Designing a minibinder for a sterol-binding protein

How does a small helical protein settle against a surface where methionines, leucines and a tryptophan lie among charged side chains? The oily groups favor being covered, while the charged ones need either water or a partner. That is the problem posed by this site on a sterol-binding protein from the Terrabacteria group.

The target sequence is: MATLEECQQAIDGLAQKIQESGDKSGLGERTLSCHVSDLDVTFHGTLRRGELVDVTTQPQPKAQIRFTATSDDLVAMVDGSLDMAKAWLTKRVKVEASMMDILKLKAML

The starting design, a 74-residue minibinder with three helices, is: SINEIKQKIIKKEFNKAKRRAKELYRRIKEEPDEEEEREAEAQLEKMLYLINEFEKVGPEEEAVELMKQLFGVQ

Predicted starting complex, target first:
Amino acid sequence: MATLEECQQAIDGLAQKIQESGDKSGLGERTLSCHVSDLDVTFHGTLRRGELVDVTTQPQPKAQIRFTATSDDLVAMVDGSLDMAKAWLTKRVKVEASMMDILKLKAML
Amino acid sequence: SINEIKQKIIKKEFNKAKRRAKELYRRIKEEPDEEEEREAEAQLEKMLYLINEFEKVGPEEEAVELMKQLFGVQ
């Protein structure tokens, strides 16, 4: 079980990773969320022009792209150690988004 | 076996959907088109459906491989 601070650090690392890759995906502006099921906390953010901005755990409107994962899996997803194909297929991670958006998001990372 | 026959049928339909999705994605990248984007989404969703059906009758590691192919359509 990872702490809230470890999850926040993972999200900060993701934001830096996205900024370094630039706006190559053609995804456009999207609101994102990740519900951390074992901590009962939801991280929100806005993907805009190749940056992840406005990151908050405060209540927000329902995001356009929504993930649900445990704290450990969020950290593993961000650091690249989680096999996302297996995690999604076995329902270890829940993903609510259009398939086109998921492919564009994956290309950004 | 019946499961092996089902696996072959599912893979054939998956590859058909994959080929169509790749062609649509190539065309959309050259010139965005709302109708083609909707069809591409439908083909990708069909691929995901077929992966879930494959998992019922085939090895998990092969289903994971199909999922990785879905992620590579772009």

All structures and binding outcomes here are computed, and none has been measured. Each design makes one substitution in the running best binder, initially the starting design, and is compared with it.

Is E60->Q, in the binder's third helix, expected to enhance or reduce affinity?

Result: Expected to reduce it sharply. E60 lies at the edge of the interface, just brushing target K86, L89 and T90, yet with glutamine there the binder has no reliable placement. The two side chains are nearly the same size, so the lost negative charge, close to target K86, may be what matters. Such light contacts do not explain the size of the drop.

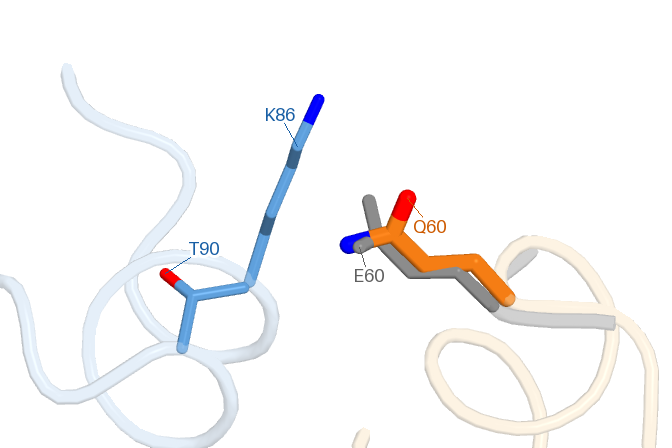
E60->Q laid onto the earlier design's pose, with the old side chain in gray, the new one in orange and target K86 and T90 in blue. Dashes in these pictures mark polar contacts in a single prediction; some don't hold up in repeat predictions, and the text doesn't count them.

If E55->A were made in the second helix, would you predict a stronger or weaker binder?

Result: Stronger, as modelled. E55 rests against target L89, whereas alanine only grazes it, and binder L48 now packs against target W88. A charged group is a poor neighbor for leucine, so a small, helix-friendly residue may let the nonpolar surfaces fit together better. This design becomes the running best, and A55 is carried forward.

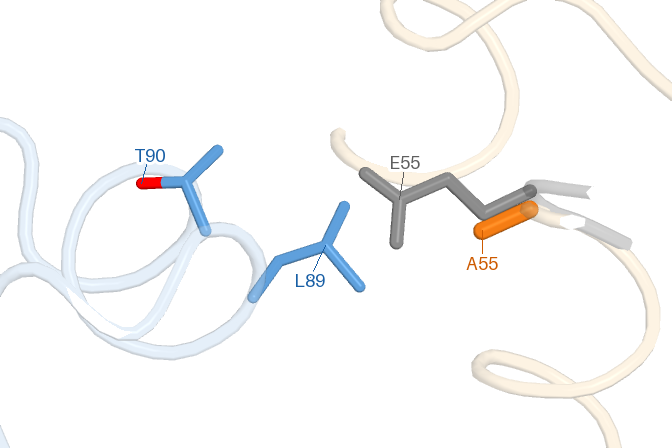
E55->A, with target L89 and T90.

Is Y25->A, in the first helix, likely to be harmful to binding?

Result: Yes, it is predicted to be harmful. The tyrosine lies against target M100, while alanine makes no lasting contact with the target. Binder V73 gains a contact with target L103, but binder L48 loses its contact with target W88. The ring probably gives the methionine a cover that a methyl group cannot supply.

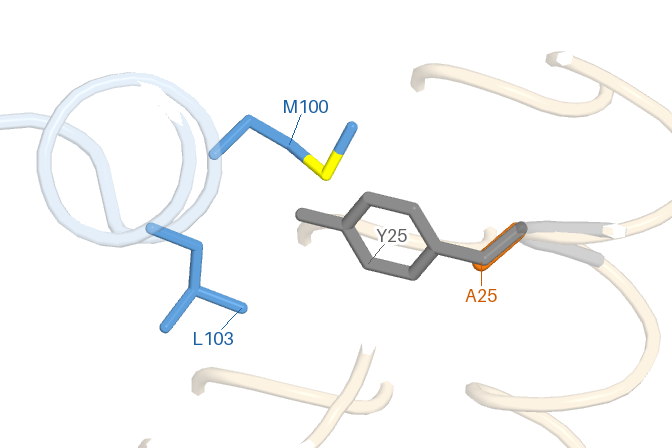
Y25->A, with target M100 and L103.

Claim: the E41->K variant, altered in the second helix, and the running best bind the target about equally. True or false?

Result: False; the variant is predicted to bind far worse. E41 fits against target S98 and M99 and forms hydrogen bonds to the backbone of target M99 and M100. With lysine, no convincing complex emerges. These target residues begin a helix, where exposed backbone NH groups welcome a negative acceptor. Lysine is positive and cannot accept those bonds, which likely explains the loss.

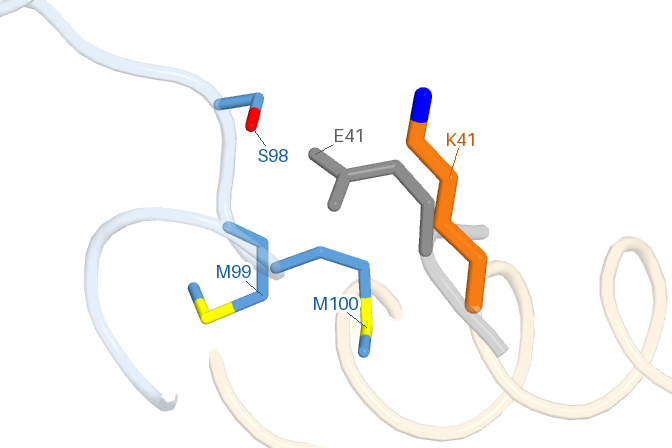
E41->K, with target S98, M99 and M100.

Is binding to the target enhanced by K68->L, in the third helix?

Result: No, predicted binding is essentially unaltered. K68 forms a salt bridge with target D83 and leans on target A85. Leucine gives up the bridge and keeps only a faint contact with that alanine. Salt bridges open to water often contribute little net energy, which may be the case here. The running best keeps K68.

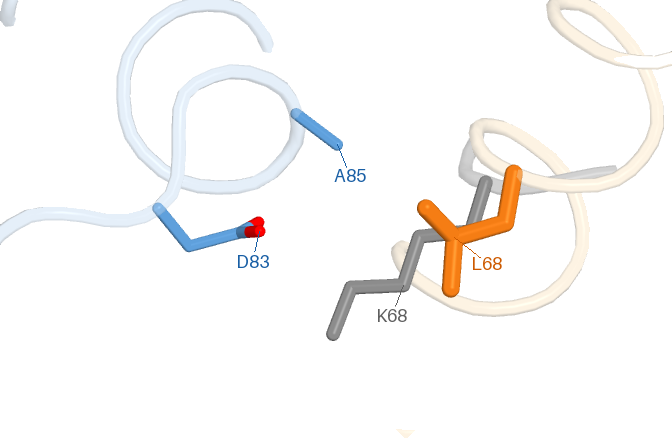
K68->L, with target D83 and A85.

Is E60->Y, in the third helix, expected to raise or lower affinity?

Result: Expected to lower it. Tyrosine packs against target L89 and T90, which glutamate only skims. Elsewhere, binder F71 picks up target M84, while binder M67 loses its packing against target L89. Both replacements for E60 remove a negative charge and both fare worse, suggesting that the charge is useful. The added packing may be why tyrosine costs less than glutamine.

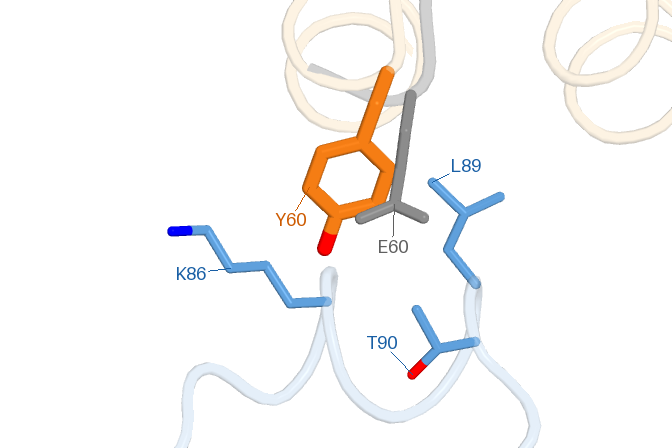
E60->Y, with target K86, L89 and T90.

If A63->L were made in the third helix, would you expect a stronger or weaker binder?

Result: Much weaker, by prediction. A63 sits just within reach of target L89, and the leucine variant cannot be placed on the target with confidence. A light contact does not always mean there is space to fill. The helix probably passes so close to the target here that a larger side chain has nowhere to go.

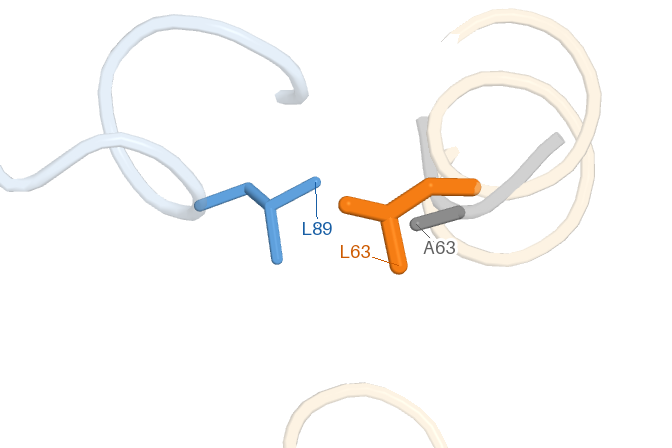
A63->L laid onto the earlier design's pose, with target L89.

Is F71->W, near the end of the third helix, likely to harm binding?

Result: Yes, harm is expected. F71 nestles among target A85, W88 and K106. Tryptophan keeps the latter two, loses the alanine and reaches target M84 and I102. Binder V64 and V73 also gain contacts, with target L89 and L103 respectively. These additions do not account for a worse outcome, though the larger ring may fit with some strain.

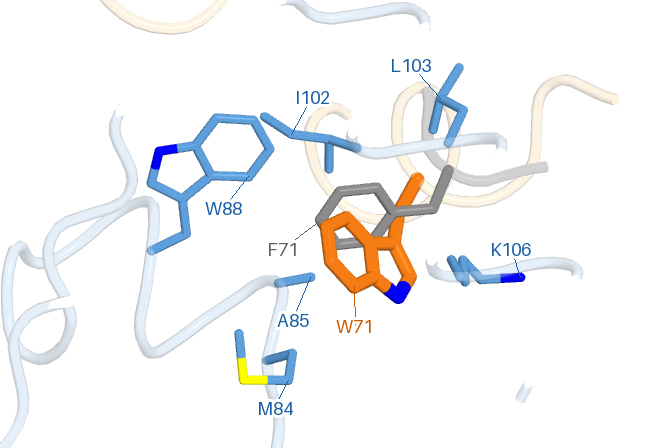
F71->W, with target M84, A85, W88, I102, L103 and K106.

Claim: the F71->A variant binds about as well as the running best. True or false?

Result: False; its computed binding is far worse. Without the ring that meets target A85, W88 and K106, the binder has no dependable bound arrangement. Alanine presumably leaves this patch uncovered, suggesting that the position needs a substantial nonpolar side chain.

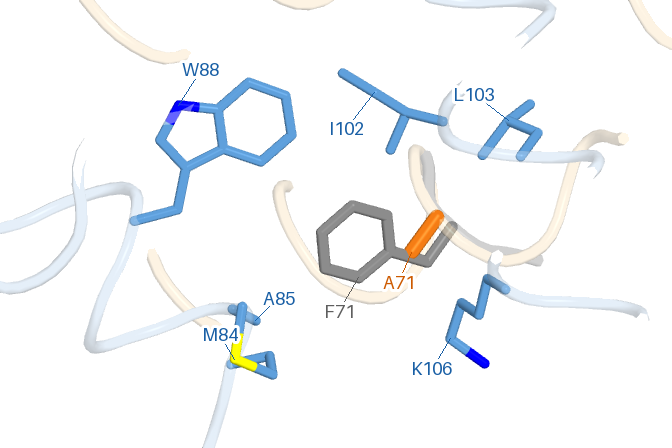
F71->A laid onto the earlier design's pose, with target residues including A85, W88 and K106.

Is binding to the target enhanced by F71->L?

Result: Yes, it is predicted to be enhanced. Leucine meets the same target residues as phenylalanine, A85, W88 and K106, so the contacts alone do not explain the gain. Given the tryptophan and alanine outcomes, a reasonable inference is that the patch prefers a medium-sized hydrophobic group, with branched leucine fitting more comfortably than a flat ring. The running best now carries E55->A + F71->L.

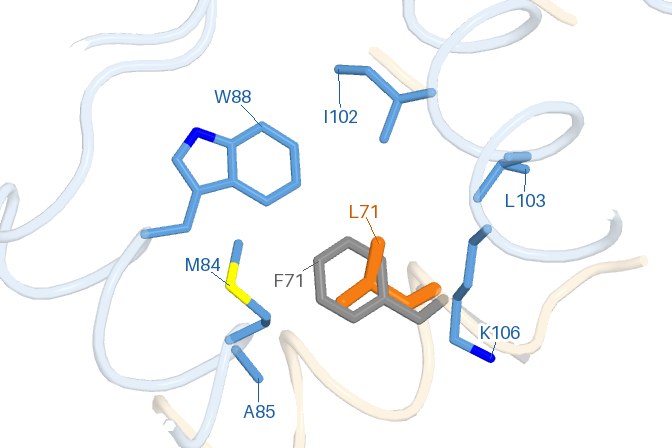
F71->L, with target residues including A85, W88 and K106.

Is A55->G, in the second helix, expected to enhance or reduce affinity?

Result: Expected to reduce it greatly. Alanine's light touch on target L89 disappears, as does the packing of binder L48 against target W88. Glycine makes the backbone more flexible and may loosen the helix. Alanine seems to offer a useful balance, avoiding glutamate's bulk and charge while still supporting a helical shape.

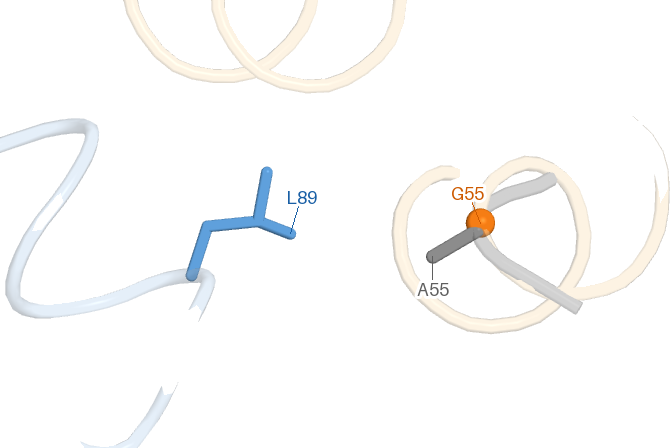
A55->G, with target L89.

If I51->T were made in the second helix, would you call the variant a stronger or weaker binder?

Result: Neither; predicted binding is comparable to before. In the running best, I51 makes only glancing contact with target L89, and the smaller, more polar threonine does the same. The position appears to contribute little in this setting. I51 stays.

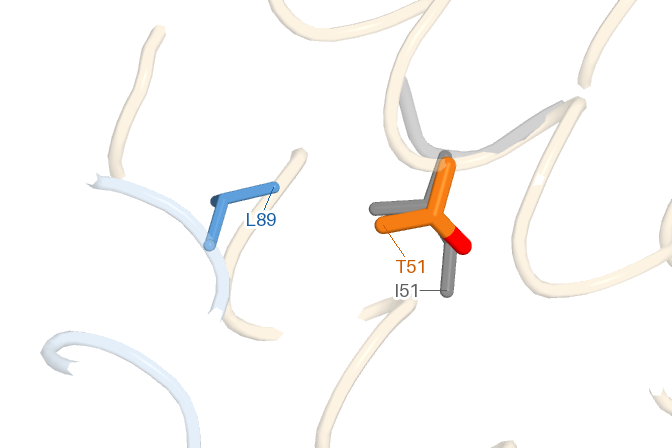
I51->T, with target L89.

Is L71->D, in the third helix, likely to be harmful to binding?

Result: Yes, it is predicted to be very harmful. Leucine's contacts with target A85, W88 and K106 vanish as the binder shifts position. Aspartate instead makes a salt bridge and a backbone hydrogen bond with target K91 and lies against target M99. Binder E41 loses its packing with target S98 and M99, along with its hydrogen bond to the latter's backbone. Burying a charge in the nonpolar patch is probably too costly, and the new polar contacts do not make up for the disruption.

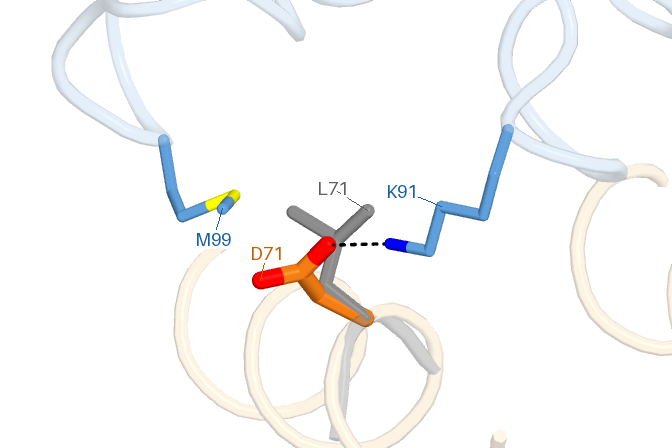
L71->D, with the old binder laid onto the new pose and target K91 and M99 shown.

Claim: the Q74->H variant, altered at the binder's C-terminus, and the running best bind about equally. True or false?

Result: True, about equally in the prediction. Q74, in the closing loop, brushes target K106 and A107, and histidine holds no persistent contact. A chain end is often mobile, so there may be little to lose. The substitution is not carried forward.

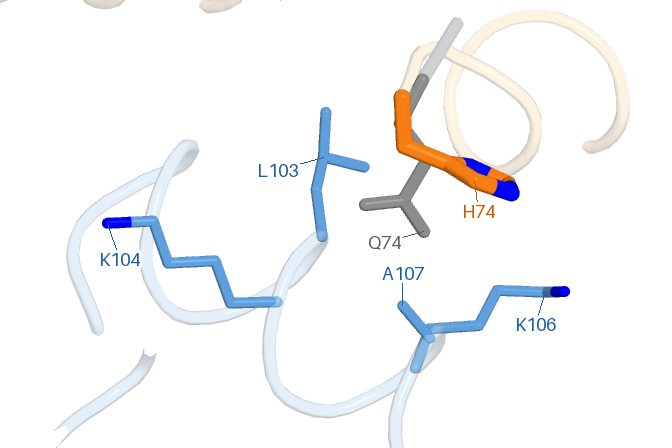
Q74->H, with target L103, K104, K106 and A107.

Does K68->T, in the third helix, enhance binding to the target?

Result: No, modelled binding is essentially unchanged. The salt bridge to target D83 is lost, and the packing against target A85 fades to a slight touch. A nonpolar and a polar replacement now agree, strengthening the inference that this bridge is dispensable. K68 remains in the running best.

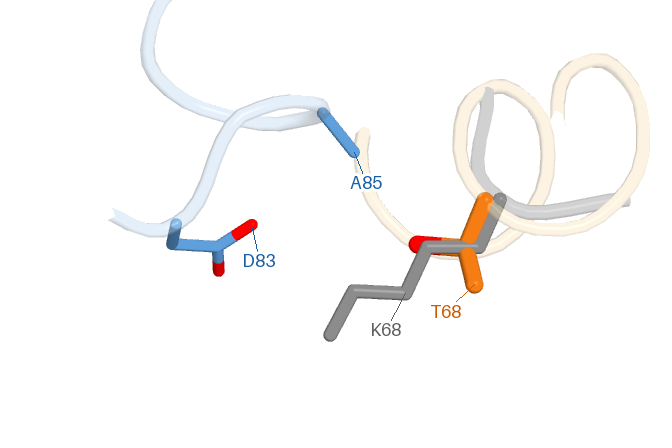
K68->T, with target D83 and A85.

Is E41->T, in the second helix, expected to raise or lower affinity?

Result: Expected to lower it steeply. Threonine only just reaches target M100, giving up glutamate's packing and its hydrogen bonds to the backbone of target M99 and M100. Binder E45 steps in to pack against target M99 and bond to its backbone, and binder L48 also meets that methionine, but this does not compensate. Together with the lysine outcome, this suggests that position 41 needs both reach and a negative acceptor.

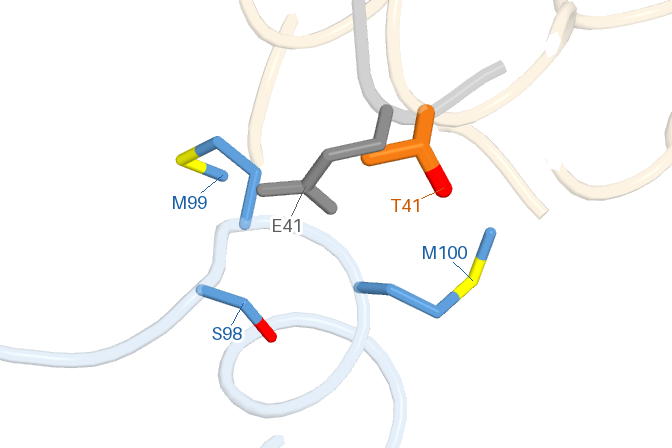
E41->T, with target S98, M99 and M100.

If E45->V were made in the second helix, would you predict a stronger or weaker binder?

Result: Neither; computed binding is about the same. Glutamate and valine both merely graze target M99. New contacts form between binder Y25 and target L103 and between binder Q74 and target A107, with no clear benefit. Although it is only one helical turn from binder E41, this glutamate seems to be peripheral. The running best keeps E45.

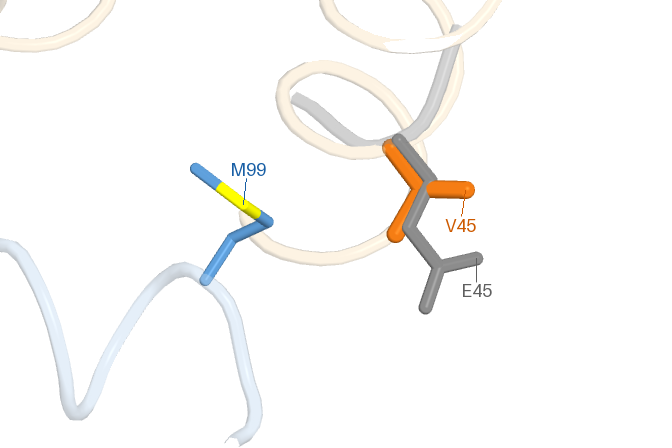
E45->V, with target M99.

The best design overall carries E55->A + F71->L. It is predicted to bind far better than the starting design, and its interface is modelled with confidence. Its sequence is: SINEIKQKIIKKEFNKAKRRAKELYRRIKEEPDEEEEREAEAQLEKMLYLINEFAKVGPEEEAVELMKQLLGVQ

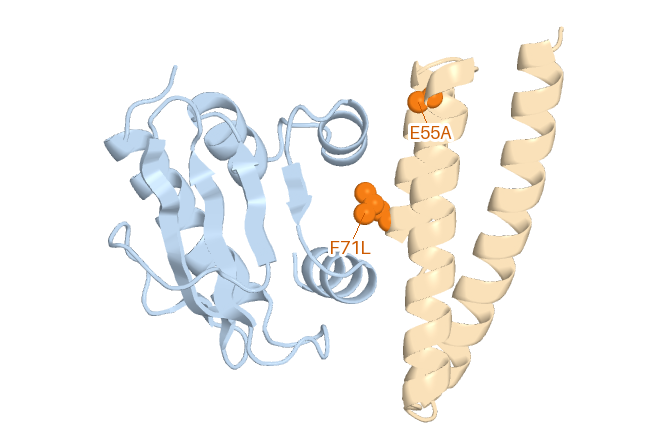
The whole final complex, with the target in pale blue, the binder in pale orange and the side chains that differ from the start as orange spheres.

What, then, does this target want from a binder? The predictions favor a well-fitted hydrophobic face with a precise polar anchor. The anchor is binder E41, whose carboxylate meets the backbone of target M99 and M100. The hydrophobic face depends on binder position 71, where leucine suits target A85, W88 and K106 best among the residues tried. Binder L44, L48, V64, M67, L70 and V73 complete that face in the model, though none is tested by substitution.

Around this core, the predictions favor alanine at binder positions 55 and 63, beside target L89, along with tyrosine at 25 and glutamate at 60. Binder positions 45, 51, 68 and 74 tolerate the replacements tried. The changes to avoid are shortening the anchor or reversing its charge, trimming the ring at 25, neutralizing 60, putting glycine at 55 or bulk at 63, and making 71 tiny, oversized or negatively charged.